Interviewer: The target is the biotin attachment protein from Dictyoglomus, and the binder is a nanobody. We number both chains sequentially as shown, not by an antibody scheme. The target sequence: MVKNIVMPKVSDVMENGTVTTWLKKEGEKIQKGEPLLEIEVEKAIMEIESEYDGYLRKILVKEGETVPVGTVLAYVTDTLDEEIPE
The starting nanobody sequence: QVQLQESGGGLVQAGGSLRVSCAASGRTSSIGVTAWFRQAPGKEREFLAAMNSEGMKMYGDSVRGRFTISRDYAKNSVDLQLDGLRPEDTAVYYCAAAESPDLTVNDALYEYWGQGTQVTVSS

Modelled complex:
Amino acid sequence: MVKNIVMPKVSDVMENGTVTTWLKKEGEKIQKGEPLLEIEVEKAIMEIESEYDGYLRKILVKEGETVPVGTVLAYVTDTLDEEIPE
Amino acid sequence: QVQLQESGGGLVQAGGSLRVSCAASGRTSSIGVTAWFRQAPGKEREFLAAMNSEGMKMYGDSVRGRFTISRDYAKNSVDLQLDGLRPEDTAVYYCAAAESPDLTVNDALYEYWGQGTQVTVSS
Repeated sequence: MVKNIVMPKVSDVMENGTVTTWLKKEGEKIQKGEPLLEIEVEKAIMEIESEYDGYLRKILVKEGETVPVGTVLAYVTDTLDEEIPE
Repeated sequence: QVQLQESGGGLVQAGGSLRVSCAASGRTSSIGVTAWFRQAPGKEREFLAAMNSEGMKMYGDSVRGRFTISRDYAKNSVDLQLDGLRPEDTAVYYCAAAESPDLTVNDALYEYWGQGTQVTVSS
């Protein structure tokens, strides 16, 4: 099953966030609670943990990009052979 | 209805480490976010780190990589590990909390405050 990693809304006033660092690579196995990326909000850095066990399949938003809350940042699947959206 | 108490401050040599702890009492189940700030003499209060009830963490840029926020489930506290301390880190360290889980650097949005713990770093 394909699961989306999205830019989280961390406060009521947040509209955008910037991806600063991906801590995992495409194809890497990940566990729920594991640090997955860092984002910048309000000149502060947040560490975003994975909500899922699985494999990080595709990074859609690269380091340095600013995107709205809710933007899909990456795909996670239970296995490496699952199809993912283009 | 929430009381916060900091502990763990003290005197340490430059390059040393300390752990400061924030213990909460009262209606602690209503806490959505806990944060650490500091204030040095003659300076504005500075955001250091925050952790919300979902486990999301936010760090101020000036302390990223040196300070680590964590929850100690045995003590029911939110701790800040202070590593690589410098004389410029000398300040009163404050714990703050709010019922909203919003992560923010804005000290005006935190509803509950401790009295602070002094950290002094000697050269």
How does this starting design sit?

Designer: One caution first: nobody has measured affinity for any of these proteins, so the structures and the verdicts alike are computed predictions. In the model, CDR2 and CDR3 do most of the work. From CDR2, Met56 rests against the target's Pro8, Val10 and Met46, Met58 covers Val41, Ala44 and Met46, and Tyr59 pairs backbone to backbone with Ile45. Framework residue Arg64 forms a salt bridge with the target's Glu38 and lies against Ile45. From CDR3, Asp102 meets Ser11 and Asp12, Leu103 pairs backbone to backbone with Val10 and touches Met46, and Thr104 and Val105 both hydrogen-bond to Glu42, Val105 through its backbone.

Interviewer: The first mutation is D102N. What does Asp102 do, and is predicted binding to the target lower or higher after the change?

Designer: Asp102 sits in CDR3 against the target's Ser11, and its side chain hydrogen-bonds to the backbone of Asp12. It also places a negative charge near Asp12's own. The prediction is higher, by a plain margin, so D102N joins the parent sequence. Asn102 keeps the backbone hydrogen bond and gains another to Asp12 itself. The likely reason is charge: a neutral amide removes the repulsion.

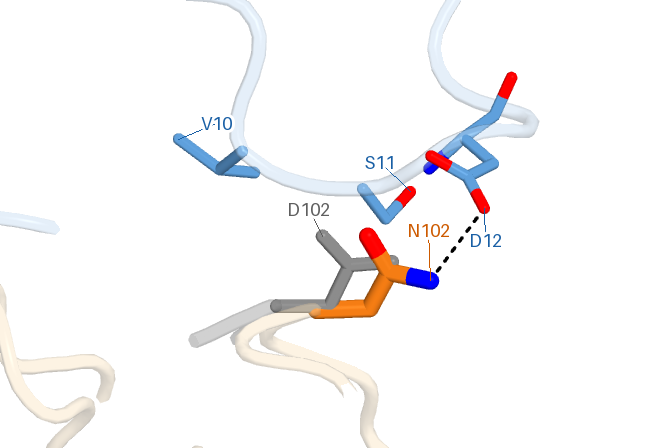
Close-up of D102N, with the old side chain in gray, the new one in orange and the target's Val10, Ser11 and Asp12 in blue. The close-ups each come from a single predicted structure, whose polar contacts are dashed; a bond that most other predictions lack is treated as absent in the text.

Interviewer: Now K57V, in CDR2. Is this candidate predicted to bind more weakly than the parent sequence, or more strongly?

Designer: Lys57 makes only light contact with the target's Ile45, Met46 and Glu47. More weakly, most likely, and the predicted drop is large, so the parent sequence stands. The model finds no dependable placement for this candidate, so there are no new contacts to read. One inference is that valine gives up a positive charge that suits nearby Glu47.

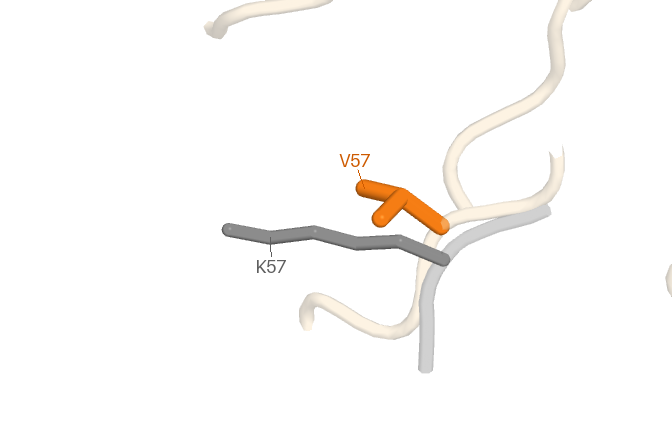
Close-up of K57V; no target residue is close enough to be drawn.

Interviewer: Next door is M58L. Judge that candidate: does predicted binding to the target drop?

Designer: Met58 lies against the target's Val41, Ala44 and Met46. Yes, it is predicted to drop, and by a lot, so Met58 stays. Again the model offers no trustworthy arrangement. Leucine is also nonpolar, so greasiness can't be the issue. Its shorter side chain may fill this spot less well with the present neighbors.

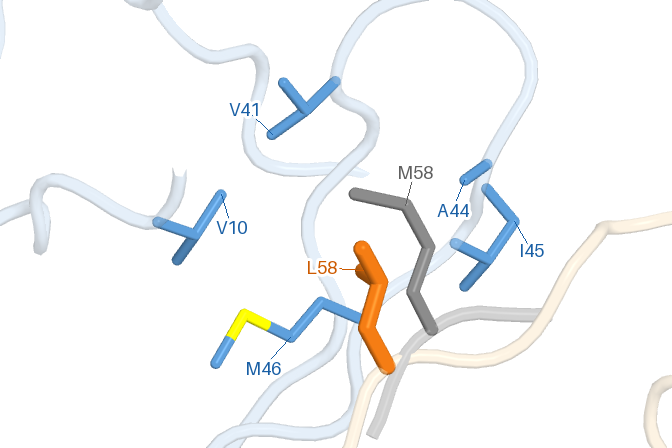
Close-up of M58L, with the target's Val10, Val41, Ala44, Ile45 and Met46.

Interviewer: And Y59V, is that likely to hurt the interaction?

Designer: Tyr59, also in CDR2, pairs backbone to backbone with the target's Ile45. Yes, it likely hurts, though this predicted loss is plain rather than large. The parent sequence is unchanged. Val59 keeps the same backbone pairing, as a residue of almost any kind could. What appears elsewhere is the binder's Asp61 close to the target's Glu40, two negative charges that should repel, which may account for some of the loss.

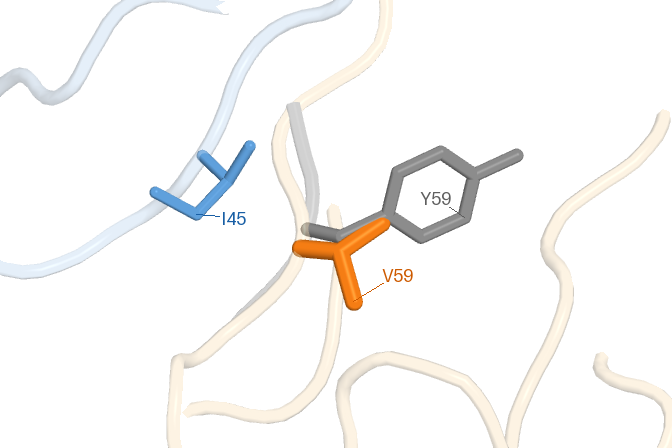
Close-up of Y59V, with the target's Ile45.

Interviewer: Then four mutations together: M56I, K57V, L103W and T104K. Is the set predicted to hurt binding?

Designer: In the parent sequence, Met56 covers the target's Pro8, Val10 and Met46, and Lys57 grazes Ile45, Met46 and Glu47. Leu103 pairs with Val10's backbone and lies against Val10 and Met46, while Thr104 hydrogen-bonds to Glu42. Yes, the set is predicted to hurt badly, and it is dropped. No reliable pose emerges. K57V alone already carries a large predicted loss in this same parent sequence, so it could be enough; the other three can't be judged from this candidate.

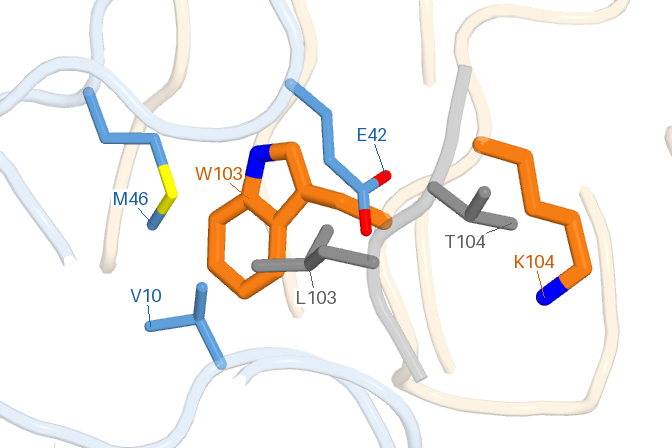
Close-up of L103W and T104K, with the target's Val10, Glu42 and Met46.

Interviewer: Back to a single mutation, P101G in CDR3. Is predicted binding lower or higher?

Designer: Pro101 only brushes the target's Val10. Higher, the prediction says, by a plain margin, and P101G is carried forward. Gly101 brushes Val10 just as lightly, so the contacts don't explain the gain. Glycine is more flexible than proline, which might let the loop settle better, but that is only an inference.

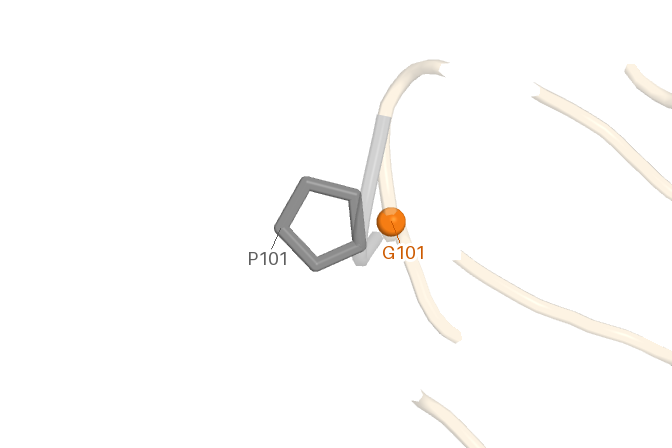
Close-up of P101G; no target residue is close enough to be drawn.

Interviewer: Another set of four: M56W, M58L, Y59V and V105T. Does the model expect this candidate to be a weaker binder than the parent sequence, or a stronger one?

Designer: The old residues are Met56 on the target's Pro8, Val10 and Met46; Met58 on Val41, Ala44 and Met46; Tyr59 paired with Ile45's backbone; and Val105 lying against Glu42 with a backbone hydrogen bond to it. Stronger, most likely, by a plain predicted margin, and all four mutations enter the parent sequence.

Trp56 covers the same three residues, Leu58 exchanges Val41 for Ile45, and Val59 keeps its backbone pairing. Thr105 adds a hydrogen bond to Glu42, while Leu103 lets go of Met46. The polar hydroxyl of Thr105 may well help beside Glu42, but the gain belongs to the set. M58L and Y59V were each predicted to hurt alone in an earlier parent sequence, so their effect seems to depend on their neighbors.

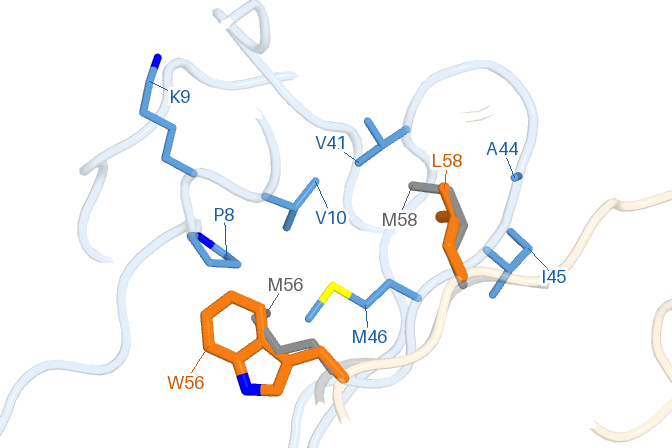
Close-up of M58L and M56W, with the target's Pro8, Lys9, Val10, Val41, Ala44, Ile45 and Met46.

Interviewer: From that new parent sequence, take K57F, V59I, L103N and N106E. Does predicted binding drop?

Designer: Lys57 grazes the target's Ile45, Met46 and Glu47, and Val59 pairs with Ile45's backbone. Leu103 pairs with Val10's backbone and rests against Val10, and Asn106 lightly touches Glu42. Yes, a large drop is predicted, and the parent sequence stays as it was. The model can't place this candidate with confidence. N106E would bring a negative charge toward Glu42, and L103N would put a polar group on a greasy contact. Either could contribute, but nothing here separates them.

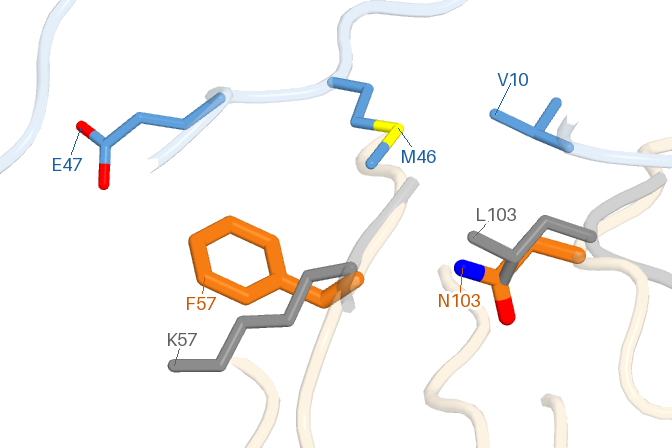
Close-up of L103N and K57F laid onto the earlier design's pose, with the target's Val10, Met46 and Glu47.

Interviewer: What about G101D? Is it likely to hurt the interaction?

Designer: Gly101 only skims the target's Val10. No, the interaction probably stays the same, so Gly101 is kept. Asp101 skims Val10 in the same way. A side chain that makes so little contact probably has little to win or lose.

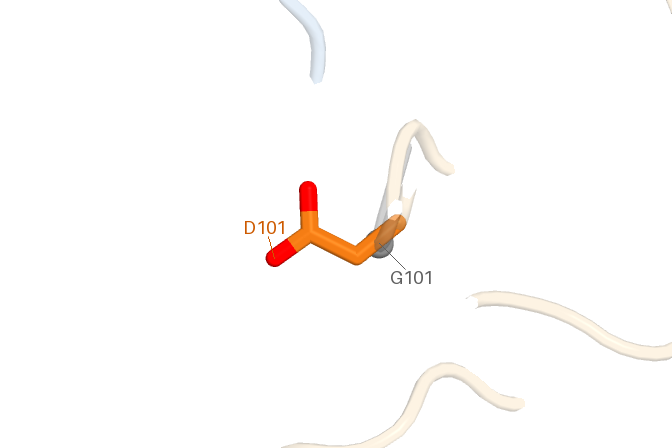
Close-up of G101D; no target residue is close enough to be drawn.

Interviewer: Next, W56M, K57Y, V59L and T105Y together. Is this set predicted to hurt binding?

Designer: Trp56 covers the target's Pro8, Val10 and Met46, Lys57 grazes Ile45, Met46 and Glu47, and Val59 holds the backbone pairing with Ile45. Thr105 lies against Glu42 and hydrogen-bonds to it through both backbone and side chain. Yes, the set is predicted to hurt binding severely, and none of it is kept. No pose is dependable enough to show what replaces those contacts. T105Y puts a bulky aromatic where a small polar residue sat, and K57Y removes a positive charge. Both are plausible causes, but neither is isolated here.

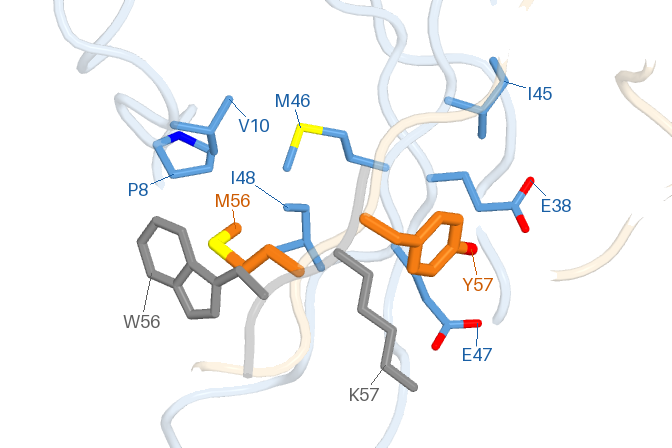
Close-up of W56M and K57Y, with the target's Pro8, Val10, Glu38, Ile45, Met46, Glu47 and Ile48.

Interviewer: And L58P, N102Q, L103Q and T104N as a group: is predicted binding lower or higher?

Designer: Leu58 covers the target's Ala44, Ile45 and Met46. Asn102 lies against Ser11 and Asp12, with hydrogen bonds to Asp12's backbone and side chain. Leu103 pairs with Val10's backbone and rests on Val10, and Thr104 hydrogen-bonds to Glu42. Lower, by a large predicted margin, so the parent sequence holds. The model gives no settled interface. Four contact residues change at once, so the blame can't be divided, though a polar glutamine in place of Leu103 looks a poor match for greasy Val10.

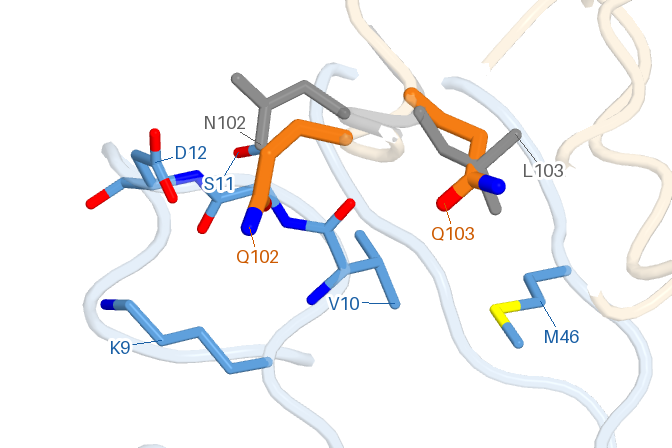
Close-up of N102Q and L103Q laid onto the earlier design's pose, with the target's Lys9, Val10, Ser11, Asp12 and Met46.

Interviewer: Let's take K57Y by itself. Is it predicted to be a weaker binder than the parent sequence, or a stronger one?

Designer: Lys57 still has only its light contact with the target's Ile45, Met46 and Glu47. Weaker, most likely, and by a lot; Lys57 stays. No believable pose comes back. So K57Y alone could account for the predicted loss in the earlier set that contained it. Tyrosine is large and aromatic, valine small and greasy, and both are predicted to fail here. What they share is the missing positive charge, which points again to Glu47.

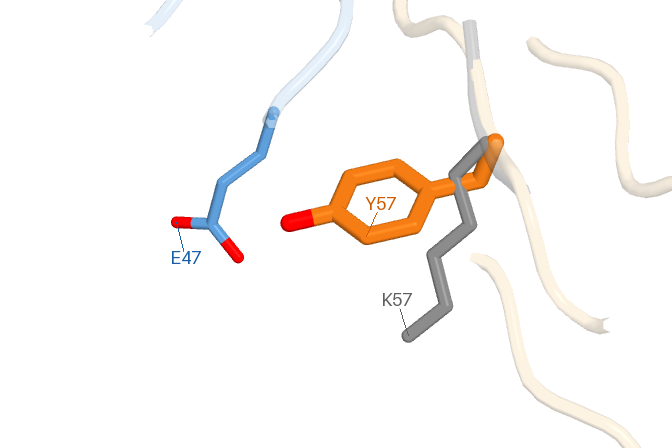
Close-up of K57Y laid onto the earlier design's pose, with the target's Glu47.

Interviewer: Now L103Y, alone. Does predicted binding to the target drop?

Designer: Leu103 pairs backbone to backbone with the target's Val10 and rests its side chain there too. Yes, a large drop is predicted, and leucine remains. The model doesn't commit to any pose. Tyrosine could form the same backbone pairing in principle, so the side chain is the likelier problem: it is bulkier and carries a polar hydroxyl.

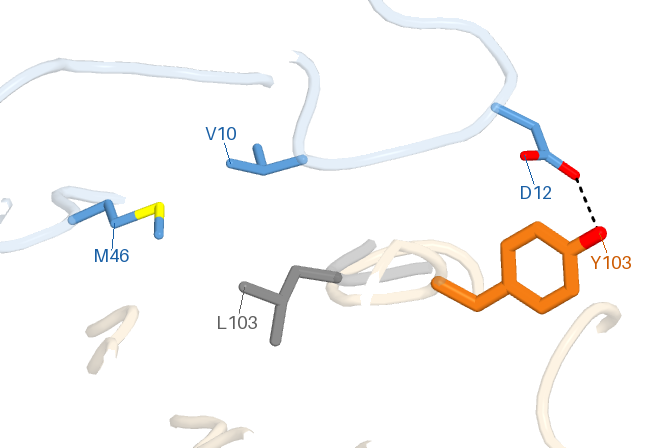
Close-up of L103Y, with the target's Val10, Asp12 and Met46.

Interviewer: T104K would put a positive charge near the target's Glu42. Is it likely to hurt the interaction?

Designer: Thr104 hydrogen-bonds to Glu42. Yes, it likely hurts, and the predicted loss is large, so Thr104 stays. No firm pose is found. Opposite charges should attract, so charge alone would have suggested the reverse. Lysine is much longer than threonine, and the position may simply lack room for it.

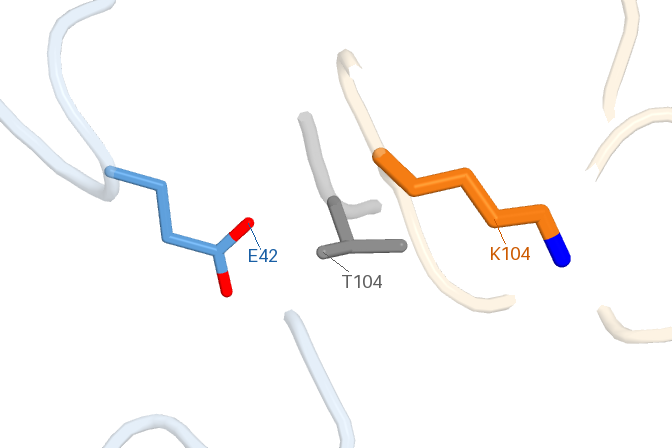
Close-up of T104K, with the target's Glu42.

Interviewer: L58M reverses one earlier mutation. Is it predicted to hurt binding?

Designer: Leu58 lies against the target's Ala44, Ile45 and Met46. Yes, it is predicted to hurt, plainly but not drastically, so leucine is kept. Met58 touches Val41 and Ala44 but loses Ile45 and Met46, while Leu103 regains Met46. The more compact leucine seems to suit this parent sequence better, whereas the predictions favored methionine before the neighboring residues changed.

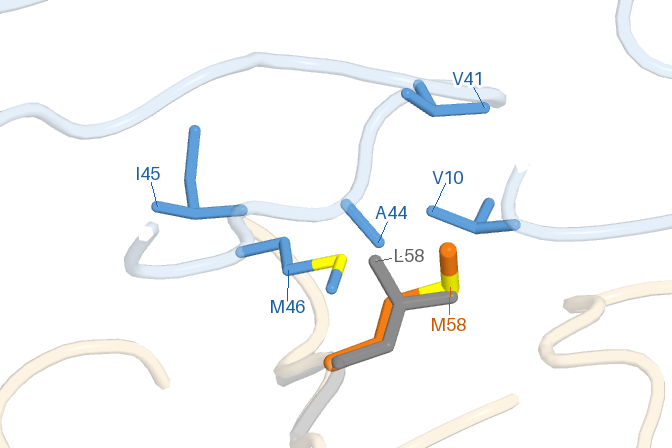
Close-up of L58M, with the target's Val10, Val41, Ala44, Ile45 and Met46.

Interviewer: Then G101I, L103I, T104N and N106H together. Is predicted binding lower or higher?

Designer: Gly101 skims the target's Val10, Leu103 pairs with Val10 and rests on it, Thr104 hydrogen-bonds to Glu42, and Asn106 lightly touches Glu42. Lower, with a large predicted loss, and the set is discarded. The model can't settle the complex. Isoleucine is as greasy as leucine but shaped differently, which may matter at 103, yet this candidate can't single out any one mutation.

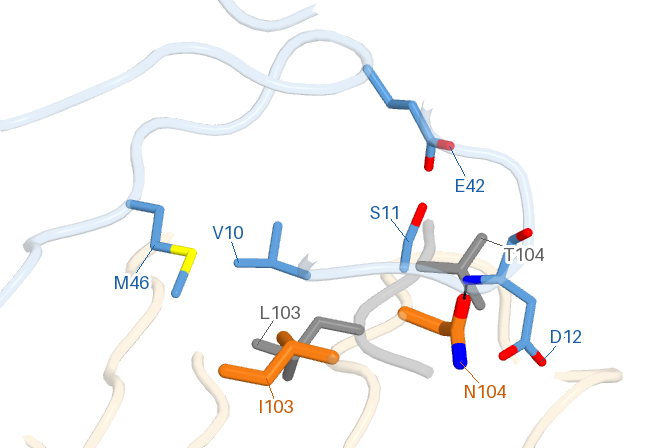
Close-up of L103I and T104N, with the target's Val10, Ser11, Asp12, Glu42 and Met46.

Interviewer: And L103A on its own: predicted weaker than the parent sequence, or stronger?

Designer: Leu103 has the same job as before, the backbone pairing with the target's Val10 plus side-chain contact. Weaker, most likely, by a large margin, so Leu103 stays. No pose can be trusted here either. Alanine is nonpolar but much smaller, so it probably leaves Val10 poorly covered. With tyrosine predicted to fail too, both size and greasiness seem to count.

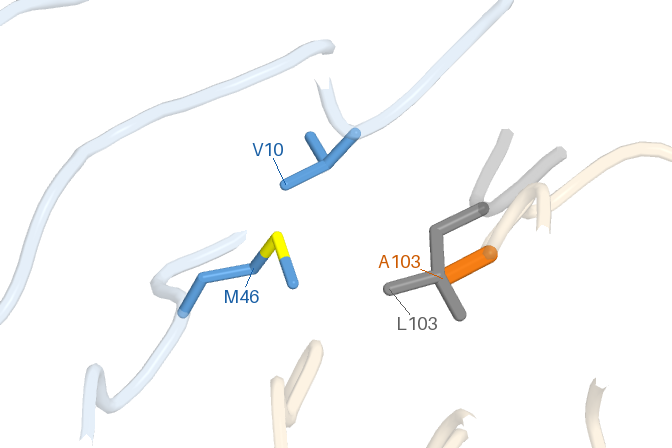
Close-up of L103A, with the target's Val10 and Met46.

Interviewer: Now T104N, alone. Does predicted binding drop?

Designer: Thr104 supplies its hydrogen bond to the target's Glu42. Yes, it is predicted to drop a long way, and threonine is retained. The model yields no secure pose. Asparagine can also hydrogen-bond, so that ability isn't enough by itself. It is somewhat larger and more polar than threonine, which may be what this position rejects.

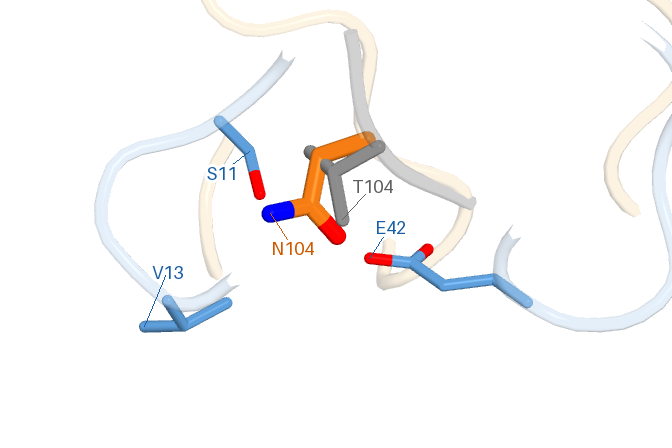
Close-up of T104N laid onto the earlier design's pose, with the target's Ser11, Val13 and Glu42.

Interviewer: So which sequence comes out best?

Designer: The one carrying M56W, M58L, Y59V, P101G, D102N and V105T. It is predicted to bind far better than the starting design, with a confidently modelled interface. The final sequence: QVQLQESGGGLVQAGGSLRVSCAASGRTSSIGVTAWFRQAPGKEREFLAAMNSEGWKLVGDSVRGRFTISRDYAKNSVDLQLDGLRPEDTAVYYCAAAESGNLTTNDALYEYWGQGTQVTVSS

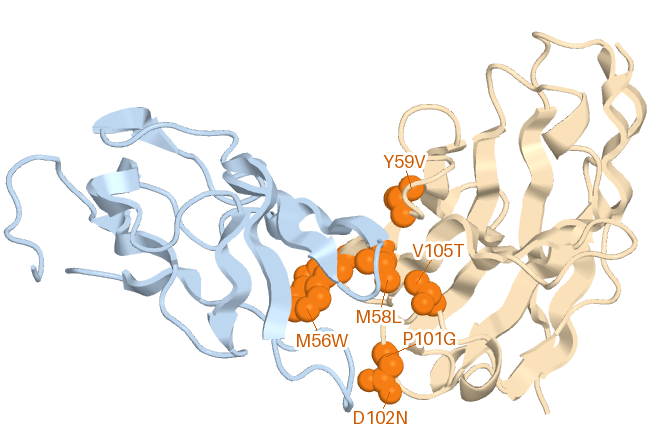
The whole final complex, with the target in pale blue, the binder in pale orange and the side chains that differ from the start as orange spheres.

Interviewer: What does this target want from a binder, then?

Designer: Start with CDR3, where the predictions are most consistent. Position 103 favors leucine facing the target's Val10: tyrosine and alanine are each predicted to fail alone, and so is every set that replaces Leu103. Position 104 favors threonine beside Glu42, since neither lysine's charge nor asparagine's hydrogen-bonding ability rescues it. Position 102 favors a neutral asparagine next to Asp12, where aspartate brings repulsion. At 105, threonine looks suitable against Glu42, but it was only ever changed in company.

In CDR2, keep Lys57. Its contacts are slight, yet both single replacements are predicted to be very costly, and a positive charge near Glu47 is the best guess at why. Positions 56 and 58 want nonpolar side chains over the greasy patch around Val10, Ala44, Ile45 and Met46. Tryptophan at 56 comes with a favored set, so its own share is unknown. Leucine at 58 is favored only alongside its new neighbors. Position 59 pairs through its backbone, and valine there also depends on its context.

Position 101 has more freedom: glycine is favored over proline, and aspartate is predicted to do equally well. Arg64's salt bridge with Glu38 was never tested, so keeping it is simply prudent.

As for what to avoid, the predictions speak against negative charge at 102, loss of the lysine at 57, and replacing leucine at 103 or threonine at 104 with anything tried so far. They also warn against judging a mutation once and for all, because M58L looks harmful in one parent sequence and favorable in another.